# Fitting a minibinder to phosphoribosyl-ATP pyrophosphatase

The surface our binder covers is a mostly helical stretch of phosphoribosyl-ATP pyrophosphatase from a Rhodobiaceae bacterium. Lysines cluster at one end. The middle offers a glutamine, a glycine, serines and glutamates, and the far end turns hydrophobic, with isoleucine, leucine and alanine.

The target sequence: MEDHTEIINELWEIIKEKENSGDDNSYTYEILEKGIKKASQKVGEEASELIIASLAETKKEIINESADLIYHWLLLLKLSNVDPNEVFQELKKRRK

The starting binder, 73 residues long: NEELIKEIELVEELLAEAKESADRHFRKFIKLFEKFGEDDKAVKSGFAVVYNYYKRRIKALEEELEELKEELQ

Folding the sequences together gives this model.
Amino acid sequence: MEDHTEIINELWEIIKEKENSGDDNSYTYEILEKGIKKASQKVGEEASELIIASLAETKKEIINESADLIYHWLLLLKLSNVDPNEVFQELKKRRK
Amino acid sequence: NEELIKEIELVEELLAEAKESADRHFRKFIKLFEKFGEDDKAVKSGFAVVYNYYKRRIKALEEELEELKEELQ
């Protein structure tokens, strides 16, 4: 049975690899190169898309926009020098 | 200088993208209001959140762009 967070670790490794790639054709590299202003704007856009999808009550779009939001959230964390495990540790604190 | 020009170009791109995205999202809300009614509380609340986000973002980008262009001069 897979851990629900296994994909986050995989994506984080891919993001680090793309950051070092210099590949101008990579969407991930493009966002990272443009920096926190671009990443934060994408997070806002994807959050807005998720709000719209949830109000429209379309499961397919909720899944798609949630995935887009999570991915751009990871890019924002990378640019902010925050490891996703720091976020998970905070959530663990709040569970108590 | 070259770094300042690159920053201006980035902010101009972000501003254009924010305006395009705002227009697209507002059009989606028009459809939601048509579907659920102009007085639907959830749709109104969601619209307020998205509208205020774009309003603040665009204003901030316009102000930053103005400041950068003045610095270039």
């Amino acid at each position: 049975m897979e851990d629900h967070t296994e994909i986050i670790n995989e994506l984080w490794e891919i993001i680090k690899e793309k950051e070092n790639s210099g590949d101008d054709n990579s969407y991930t590299y493009e966002i990272l190169e443009k920096g926190i202003k671009k990443a934060s704007q994408k997070v806002g856009e994807e959050a807005s898309e998720l709000i719209i999808a949830s109000l429209a009550e379309t499961k397919k779009e909720i899944i798609n926009e949630s995935a887009d939001l999570i991915y751009h959230w990871l890019l924002l964390l990378k640019l902010s020098n925050v490891d996703p495990n720091e976020v998970f540790q905070e959530l663990k604190k709040r569970r108590k | 200088n070259e770094e300042l020009i690159k920053e201006i170009e980035l902010v101009e791109e972000l501003l254009a993208e924010a305006k395009e995205s705002a227009d697209r999202h507002f059009r989606k809300f028009i459809k939601l209001f048509e579907k659920f009614g102009e007085d639907d509380k959830a749709v109104k609340s969601g619209f307020a959140v998205v509208y205020n986000y774009y309003k603040r973002r665009i204003k901030a980008l316009e102000e930053e762009l103005e400041e950068l262009k003045e610095e270039l001069q």

The binder meets this surface with two helices. All the structures and binding outcomes we discuss come from computation, and none has been measured.

We compare each design with the reference, the best binder so far, beginning with the starting sequence. Swaps carry forward only when their design becomes the reference. Numbered residues belong to the binder unless marked as the target's.

## Ser21 to Thr

Ser21, on the first helix, hydrogen-bonds to target Glu45. What happens if threonine adds a methyl group beside the hydroxyl?

Prediction: Binding is expected to stay about the same. Thr21 rests against target Glu45 without the hydrogen bond, and His25 shifts from that glutamate toward target Ser48. The gains and losses may roughly cancel.

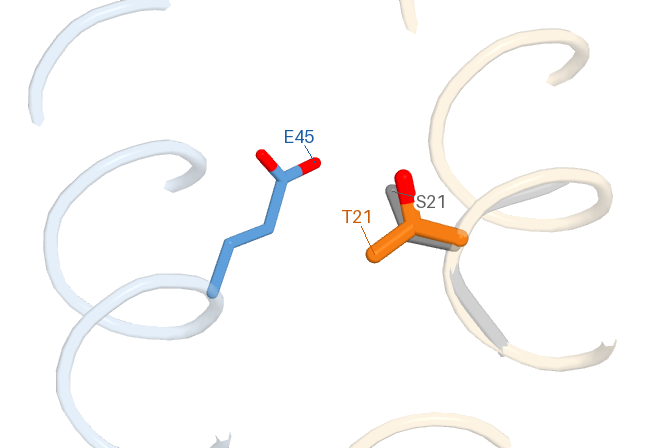
Ser21 to Thr beside target Glu45, with the old side chain in gray, the new one in orange and the target in blue. These views use one predicted model apiece and draw its polar contacts as dashes; the discussion ignores those that don't recur across predictions.

## Leu14 to Asn

Leu14 lies against target Lys37, Lys38 and Gln41, with a backbone hydrogen bond to the last. Can asparagine, similar in size but polar, take its place?

Prediction: The swap is predicted to impair binding severely, and the binder can no longer be placed reliably. Lysine and glutamine have hydrocarbon stems beneath their polar tips, and leucine probably covers these in a way asparagine cannot.

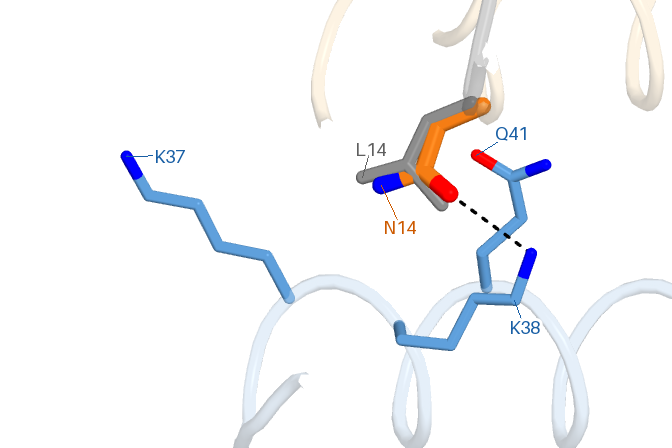
Leu14 to Asn among target Lys37, Lys38 and Gln41.

## Leu32 to Ile

Farther along the first helix, Leu32 meets target Leu55 and Ala56. Does it matter if we move its branch point closer to the backbone?

Prediction: Isoleucine is predicted to diminish binding greatly. It touches the same target residues, though His25 loses contact with target Glu45. The contacts hardly explain so large a drop; perhaps the fit depends on leucine's exact shape.

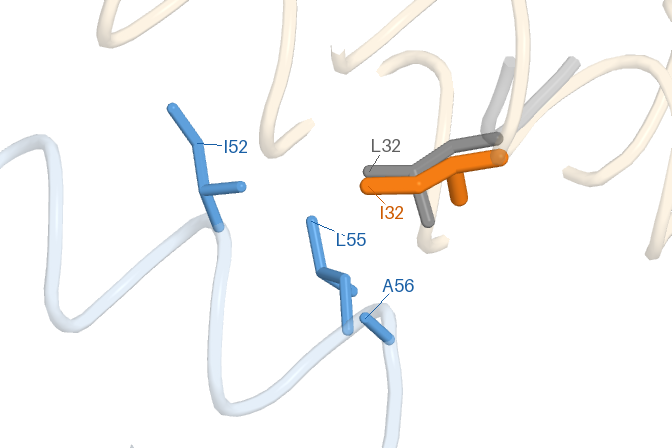
Leu32 to Ile near target Ile52, Leu55 and Ala56.

## Tyr53 to Trp

On the second helix, Tyr53 lies over target Gly44. What would a larger aromatic side chain do here?

Prediction: Tryptophan is predicted to improve binding, and this design becomes the reference. Trp53 still covers target Gly44, while neighboring Tyr54 now reaches target Glu45. Glycine has no side chain, so it leaves a shallow hollow on a helix that the broader ring may fill more fully.

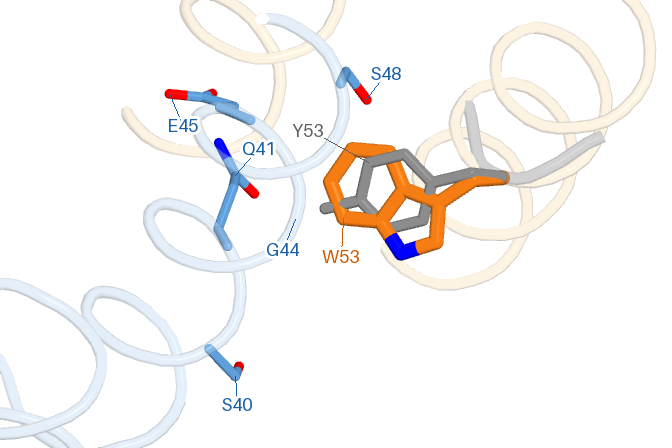
Tyr53 to Trp with target Ser40, Gln41, Gly44, Glu45 and Ser48.

## Arg57 to Trp

A turn away, Arg57 hydrogen-bonds to the backbone of target Lys37 and to target Gln41, which it also leans against. How does tryptophan compare?

Prediction: This swap is predicted to boost binding, so Trp57 joins Trp53 in the reference. It keeps both kinds of contact with target Gln41 and extends over target Ser40. The bond to target Lys37 goes, as do Arg24's salt bridge to target Glu49 and Tyr54's new contact. Broad, rigid packing plausibly outweighs these losses, and Glu13 also moves clear of like-charged target Glu30.

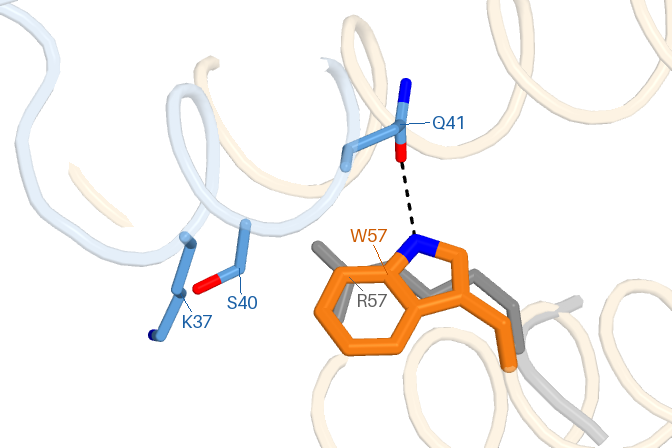
Arg57 to Trp beside target Lys37, Ser40 and Gln41.

## Lys28 to Leu, Leu32 to Val and Trp53 to Arg

Lys28 pairs with target Glu49 and touches target Ile52. Leu32 meets target Leu55 and Ala56, and Trp53 covers target Gly44. What follows from changing all three?

Prediction: Together they are predicted to impair binding sharply. Leu28 keeps target Ile52 but has no charge to pair, and Val32 no longer reaches target Ala56. Arg53 stays on target Gly44, hydrogen-bonding to its backbone and to target Ser48. New polar contacts apparently fail to offset the losses, though we cannot single out one swap.

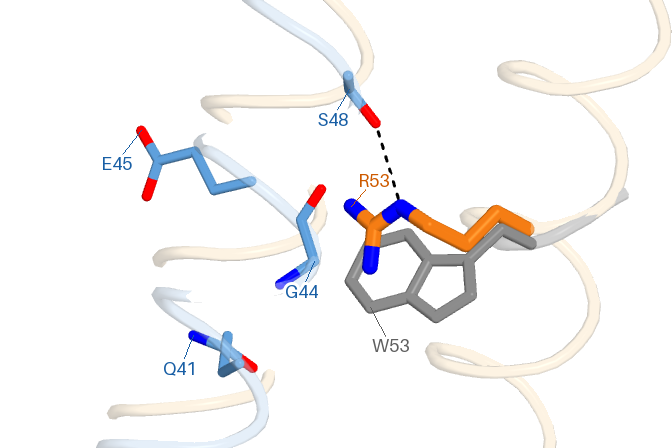
Trp53 to Arg with target Gln41, Gly44, Glu45 and Ser48.

## Lys35 to Ser

Lys35, late in the first helix, only grazes target Ala56. What do you expect from shortening it to serine?

Prediction: Serine is predicted to diminish binding. It makes no lasting contact with the target, but so faint a lost touch explains little. Serine's weaker preference for helices may contribute.

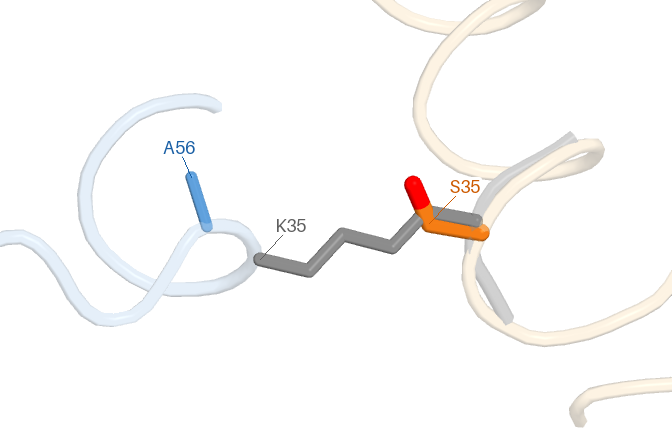
Lys35 to Ser near target Ala56.

## Ala18 to Ser

Ala18 sits just within reach of target Gln41 and Glu45. Does a hydroxyl make a difference between these polar neighbors?

Prediction: Modelled binding is essentially unchanged. Ser18 brushes the same residues, and Glu17 gains a hydrogen bond to target Gln41. There seems to be room for either small side chain.

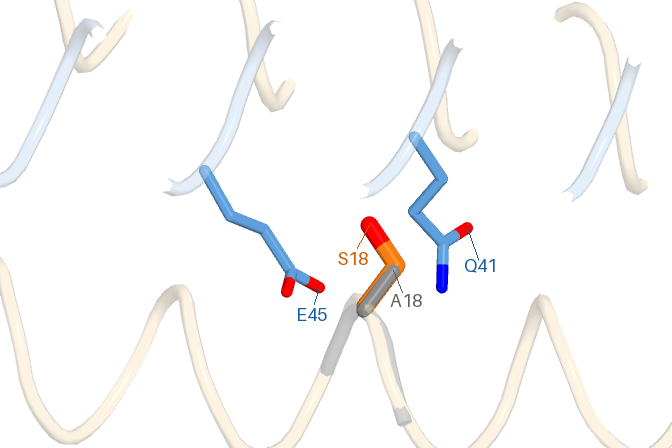
Ala18 to Ser beside target Gln41 and Glu45.

## Glu3 to Ala

Glu3, near the start of the chain, has no regular partner on the target. What if we remove its charge?

Prediction: The swap is predicted to leave binding much as it was. Ala3 also stays clear of the target, which probably explains the tolerance. Elsewhere, Glu64 loses its close packing with target Lys37 at no evident cost.

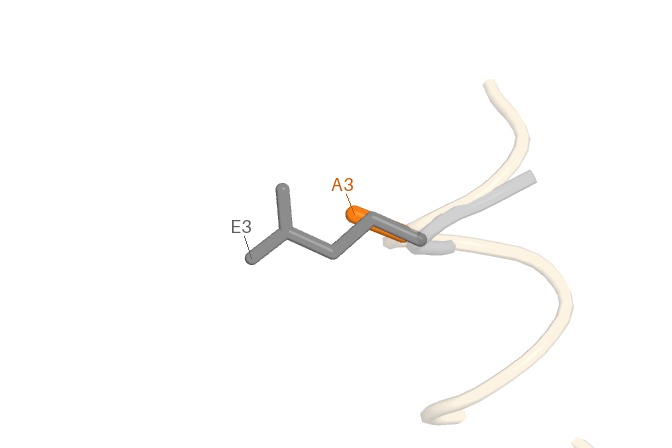
Glu3 to Ala, with no target residue close enough to show.

## Glu7 to Arg, Leu10 to His and Leu61 to Phe

Glu7 forms a salt bridge with target Lys37, Leu10 rests on target Lys34, and Leu61 skims target Gln41. How does this end of the site receive a reversed charge and two rings?

Prediction: The combination is predicted to diminish binding drastically, and no dependable arrangement of the complex emerges. Arg7 could be repelled by the target's lysines, but either of the other swaps could also be responsible.

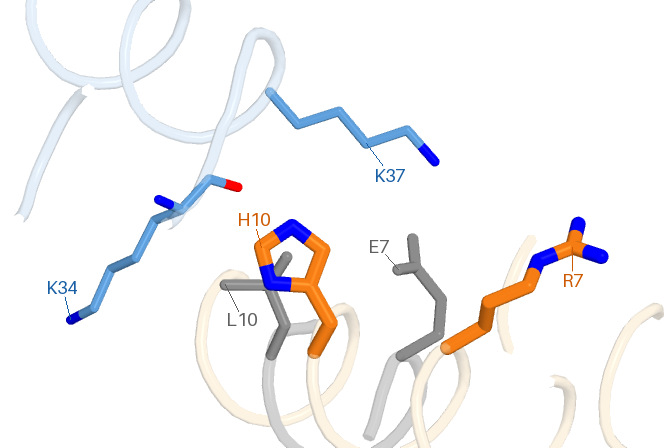
Leu10 to His and Glu7 to Arg near target Lys34 and Lys37.

## Lys44 to Gln

Lys44, on the binder's second helix, makes no persistent contact with the target. Does a neutral glutamine change anything?

Prediction: Computed binding holds about level. The glutamine finds no partner on the target either, suggesting that this position lies outside the working interface.

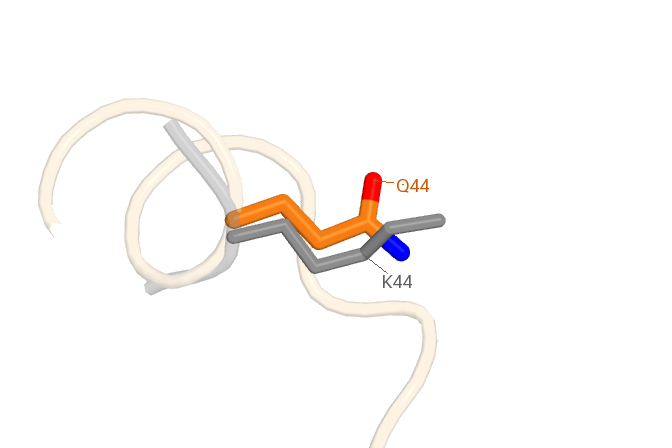
Lys44 to Gln, with no target residue near enough to draw.

## Leu10 to His

Return to Leu10 and its contact with target Lys34. What does histidine do here on its own?

Prediction: Even alone, it is predicted to impair binding heavily. His10 still touches target Lys34 and adds a hydrogen bond to its backbone, so the contacts do not reveal the problem. A polar ring is probably a poorer cover for the lysine's stem. This swap could account for much of the earlier loss alongside Arg7 and Phe61.

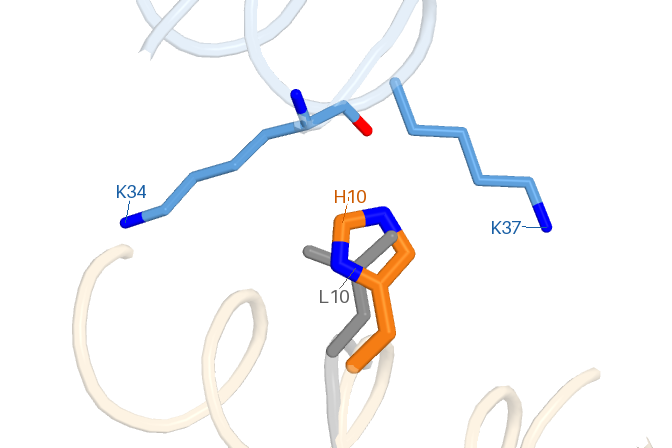
Leu10 to His beside target Lys34 and Lys37.

## Glu17 to Lys, Leu32 to Met and Phe36 to Trp

Glu17 pairs with target Lys38. Leu32 sits against target Leu55 and Ala56, and Phe36 lightly brushes that same leucine. Where does the balance fall with these three swaps?

Prediction: They are predicted to diminish binding by a wide margin. Lys17 loses the salt bridge and only grazes target Gln41 and Glu45. Met32 keeps leucine's partners, while Trp36 hydrogen-bonds to the backbone of target Leu55 and touches target Glu57. The charge reversal and the altered shape at position 32 are both plausible causes.

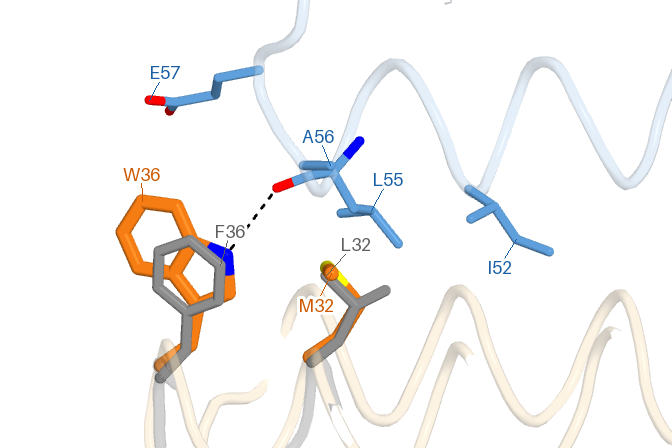
Leu32 to Met and Phe36 to Trp with target Ile52, Leu55, Ala56 and Glu57.

## Val50 to Gln

Val50, on the second helix, nestles against target Ser48 and Ile51. Would a longer, polar side chain suit this mixed patch?

Prediction: Glutamine is predicted to impair binding greatly. It loses target Ile51 and scarcely reaches target Ser48, which now hydrogen-bonds to His25. Ser21 also loses its bond to target Glu45. The spot likely calls for compact, nonpolar packing.

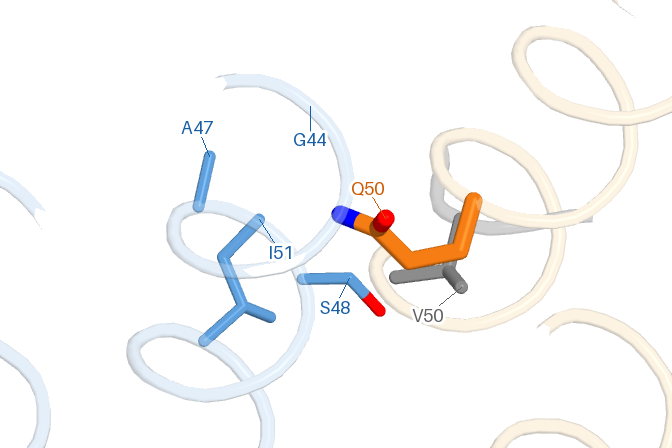
Val50 to Gln among target Gly44, Ala47, Ser48 and Ile51.

## Glu17 to Trp

Recall the salt bridge from Glu17 to target Lys38. What comes of exchanging that charge for a large aromatic surface?

Prediction: The exchange is predicted to diminish binding steeply, leaving the binder's placement uncertain. Both replacements at position 17 remove the acid, which suggests that the salt bridge matters, though tryptophan's bulk may also interfere.

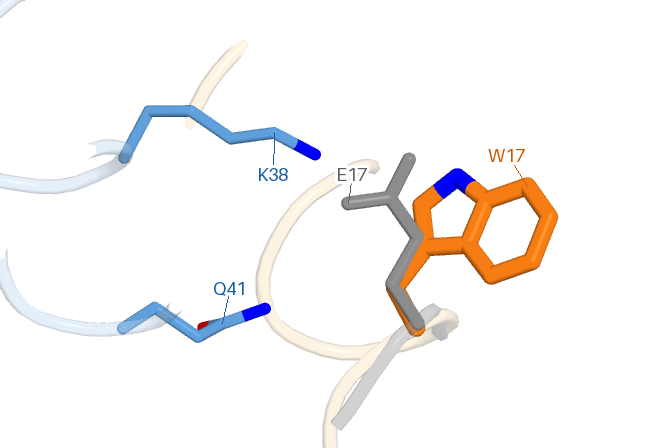
Glu17 to Trp near target Lys38 and Gln41.

## Ser21 to Thr, Lys28 to Ala and Phe36 to Lys

Ser21 touches and hydrogen-bonds to target Glu45. Lys28 pairs with target Glu49 and contacts target Ile52, while Phe36 skims target Leu55. How do these swaps add up?

Prediction: The trio is predicted to improve binding, and all three enter the reference. Thr21 and Ala28 stay against target Glu45 and Ile52 respectively, giving up the hydrogen bond and the salt bridge. Lys36 forms a new salt bridge with Glu57 in a target loop, and Tyr54 regains target Glu45. Since Thr21 alone made little difference earlier, the gain may involve the other two swaps, but neither is isolated.

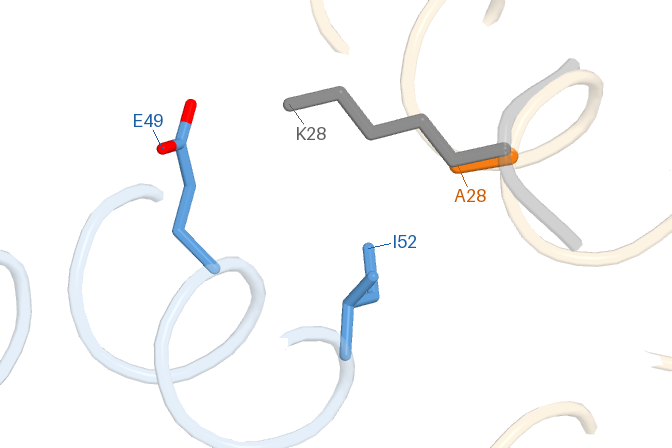
Lys28 to Ala beside target Glu49 and Ile52.

## Leu10 to Met, His25 to Asn and Phe29 to Leu

Leu10 rests on target Lys34. His25 contacts target Glu45, Glu49 and Ile52, hydrogen-bonding to target Glu49, and Phe29 spans target Ile52 and Leu55. Can chemically related side chains do the same jobs?

Prediction: This design is predicted to impair binding. Met10 only brushes target Lys34 and Lys37. Asn25 and Leu29 retain just target Ile52, which Ala28 no longer touches. Thinner coverage is the likely cause, although each swap's share is unknown.

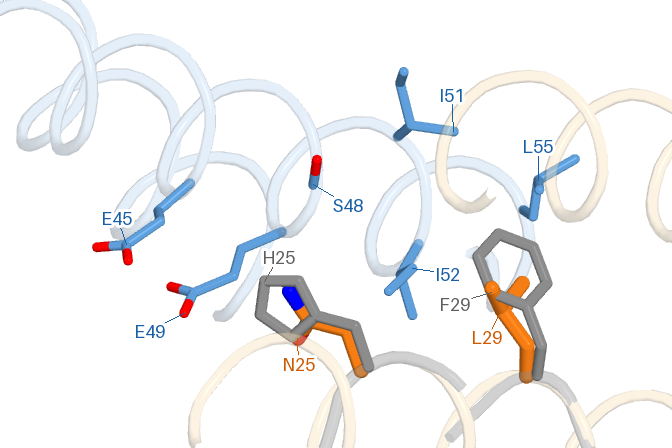
His25 to Asn and Phe29 to Leu with target Glu45, Ser48, Glu49, Ile51, Ile52 and Leu55.

## Ser45 to Ala

The binder's Ser45, on the second helix, has no sustained contact with the target. What does helix-favoring alanine bring?

Prediction: Binding is expected to change little, so the reference stands. Ala45 likewise stays off the target, probably too far away to matter. Glu17 draws near like-charged target Glu45 with no apparent penalty.

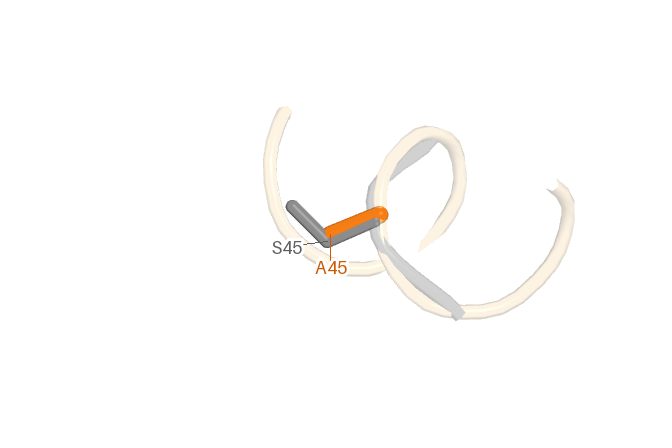
Ser45 to Ala, with no target residue within drawing range.

## What does this target want from a binder?

The best design overall carries Ser21 to Thr, Lys28 to Ala, Phe36 to Lys, Tyr53 to Trp and Arg57 to Trp. Together they are predicted to boost binding greatly over the start, with a confidently modelled interface.

Its sequence: NEELIKEIELVEELLAEAKETADRHFRAFIKLFEKKGEDDKAVKSGFAVVYNWYKRWIKALEEELEELKEELQ

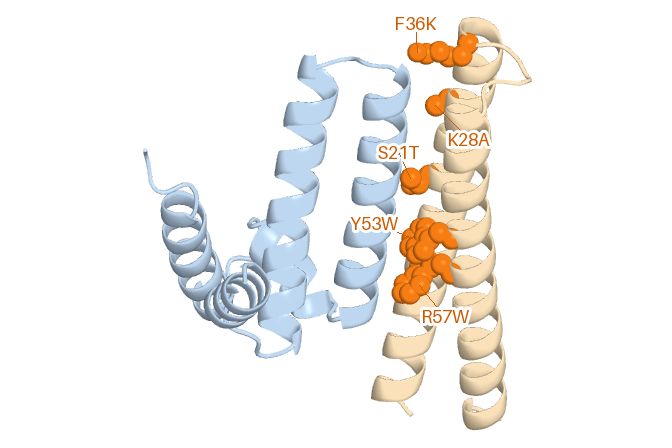
The whole final complex, with the target in pale blue, the binder in pale orange and the side chains that differ from the start as orange spheres.

At the target's lysine-rich end, the predictions favor leucines at binder positions 10 and 14, surrounded by acids. Glu17, paired with target Lys38, is the best supported of these acids. Glu7, Glu13 and Glu64 also form salt bridges, but none is tested alone.

In the middle, they favor broad aromatics, with Trp53 over target Gly44 and Trp57 against target Ser40 and Gln41. Compact, nonpolar Val50 suits target Ser48 and Ile51, while positions 18 and 21 tolerate the small alternatives tried.

Toward the hydrophobic end, they favor leucine specifically at position 32. Grouped swaps also support keeping the rings of His25 and Phe29, and combining a small Ala28 with Lys36 opposite target Glu57.

The predictions argue against polar replacements at positions 10, 14 and 50, losing the acid at 17, reshaping Leu32 and trimming Lys35 to serine. Swaps away from the interface, at binder positions 3, 44 and 45, offer little. Across this surface, a new hydrogen bond seems a poor trade for well-fitted packing.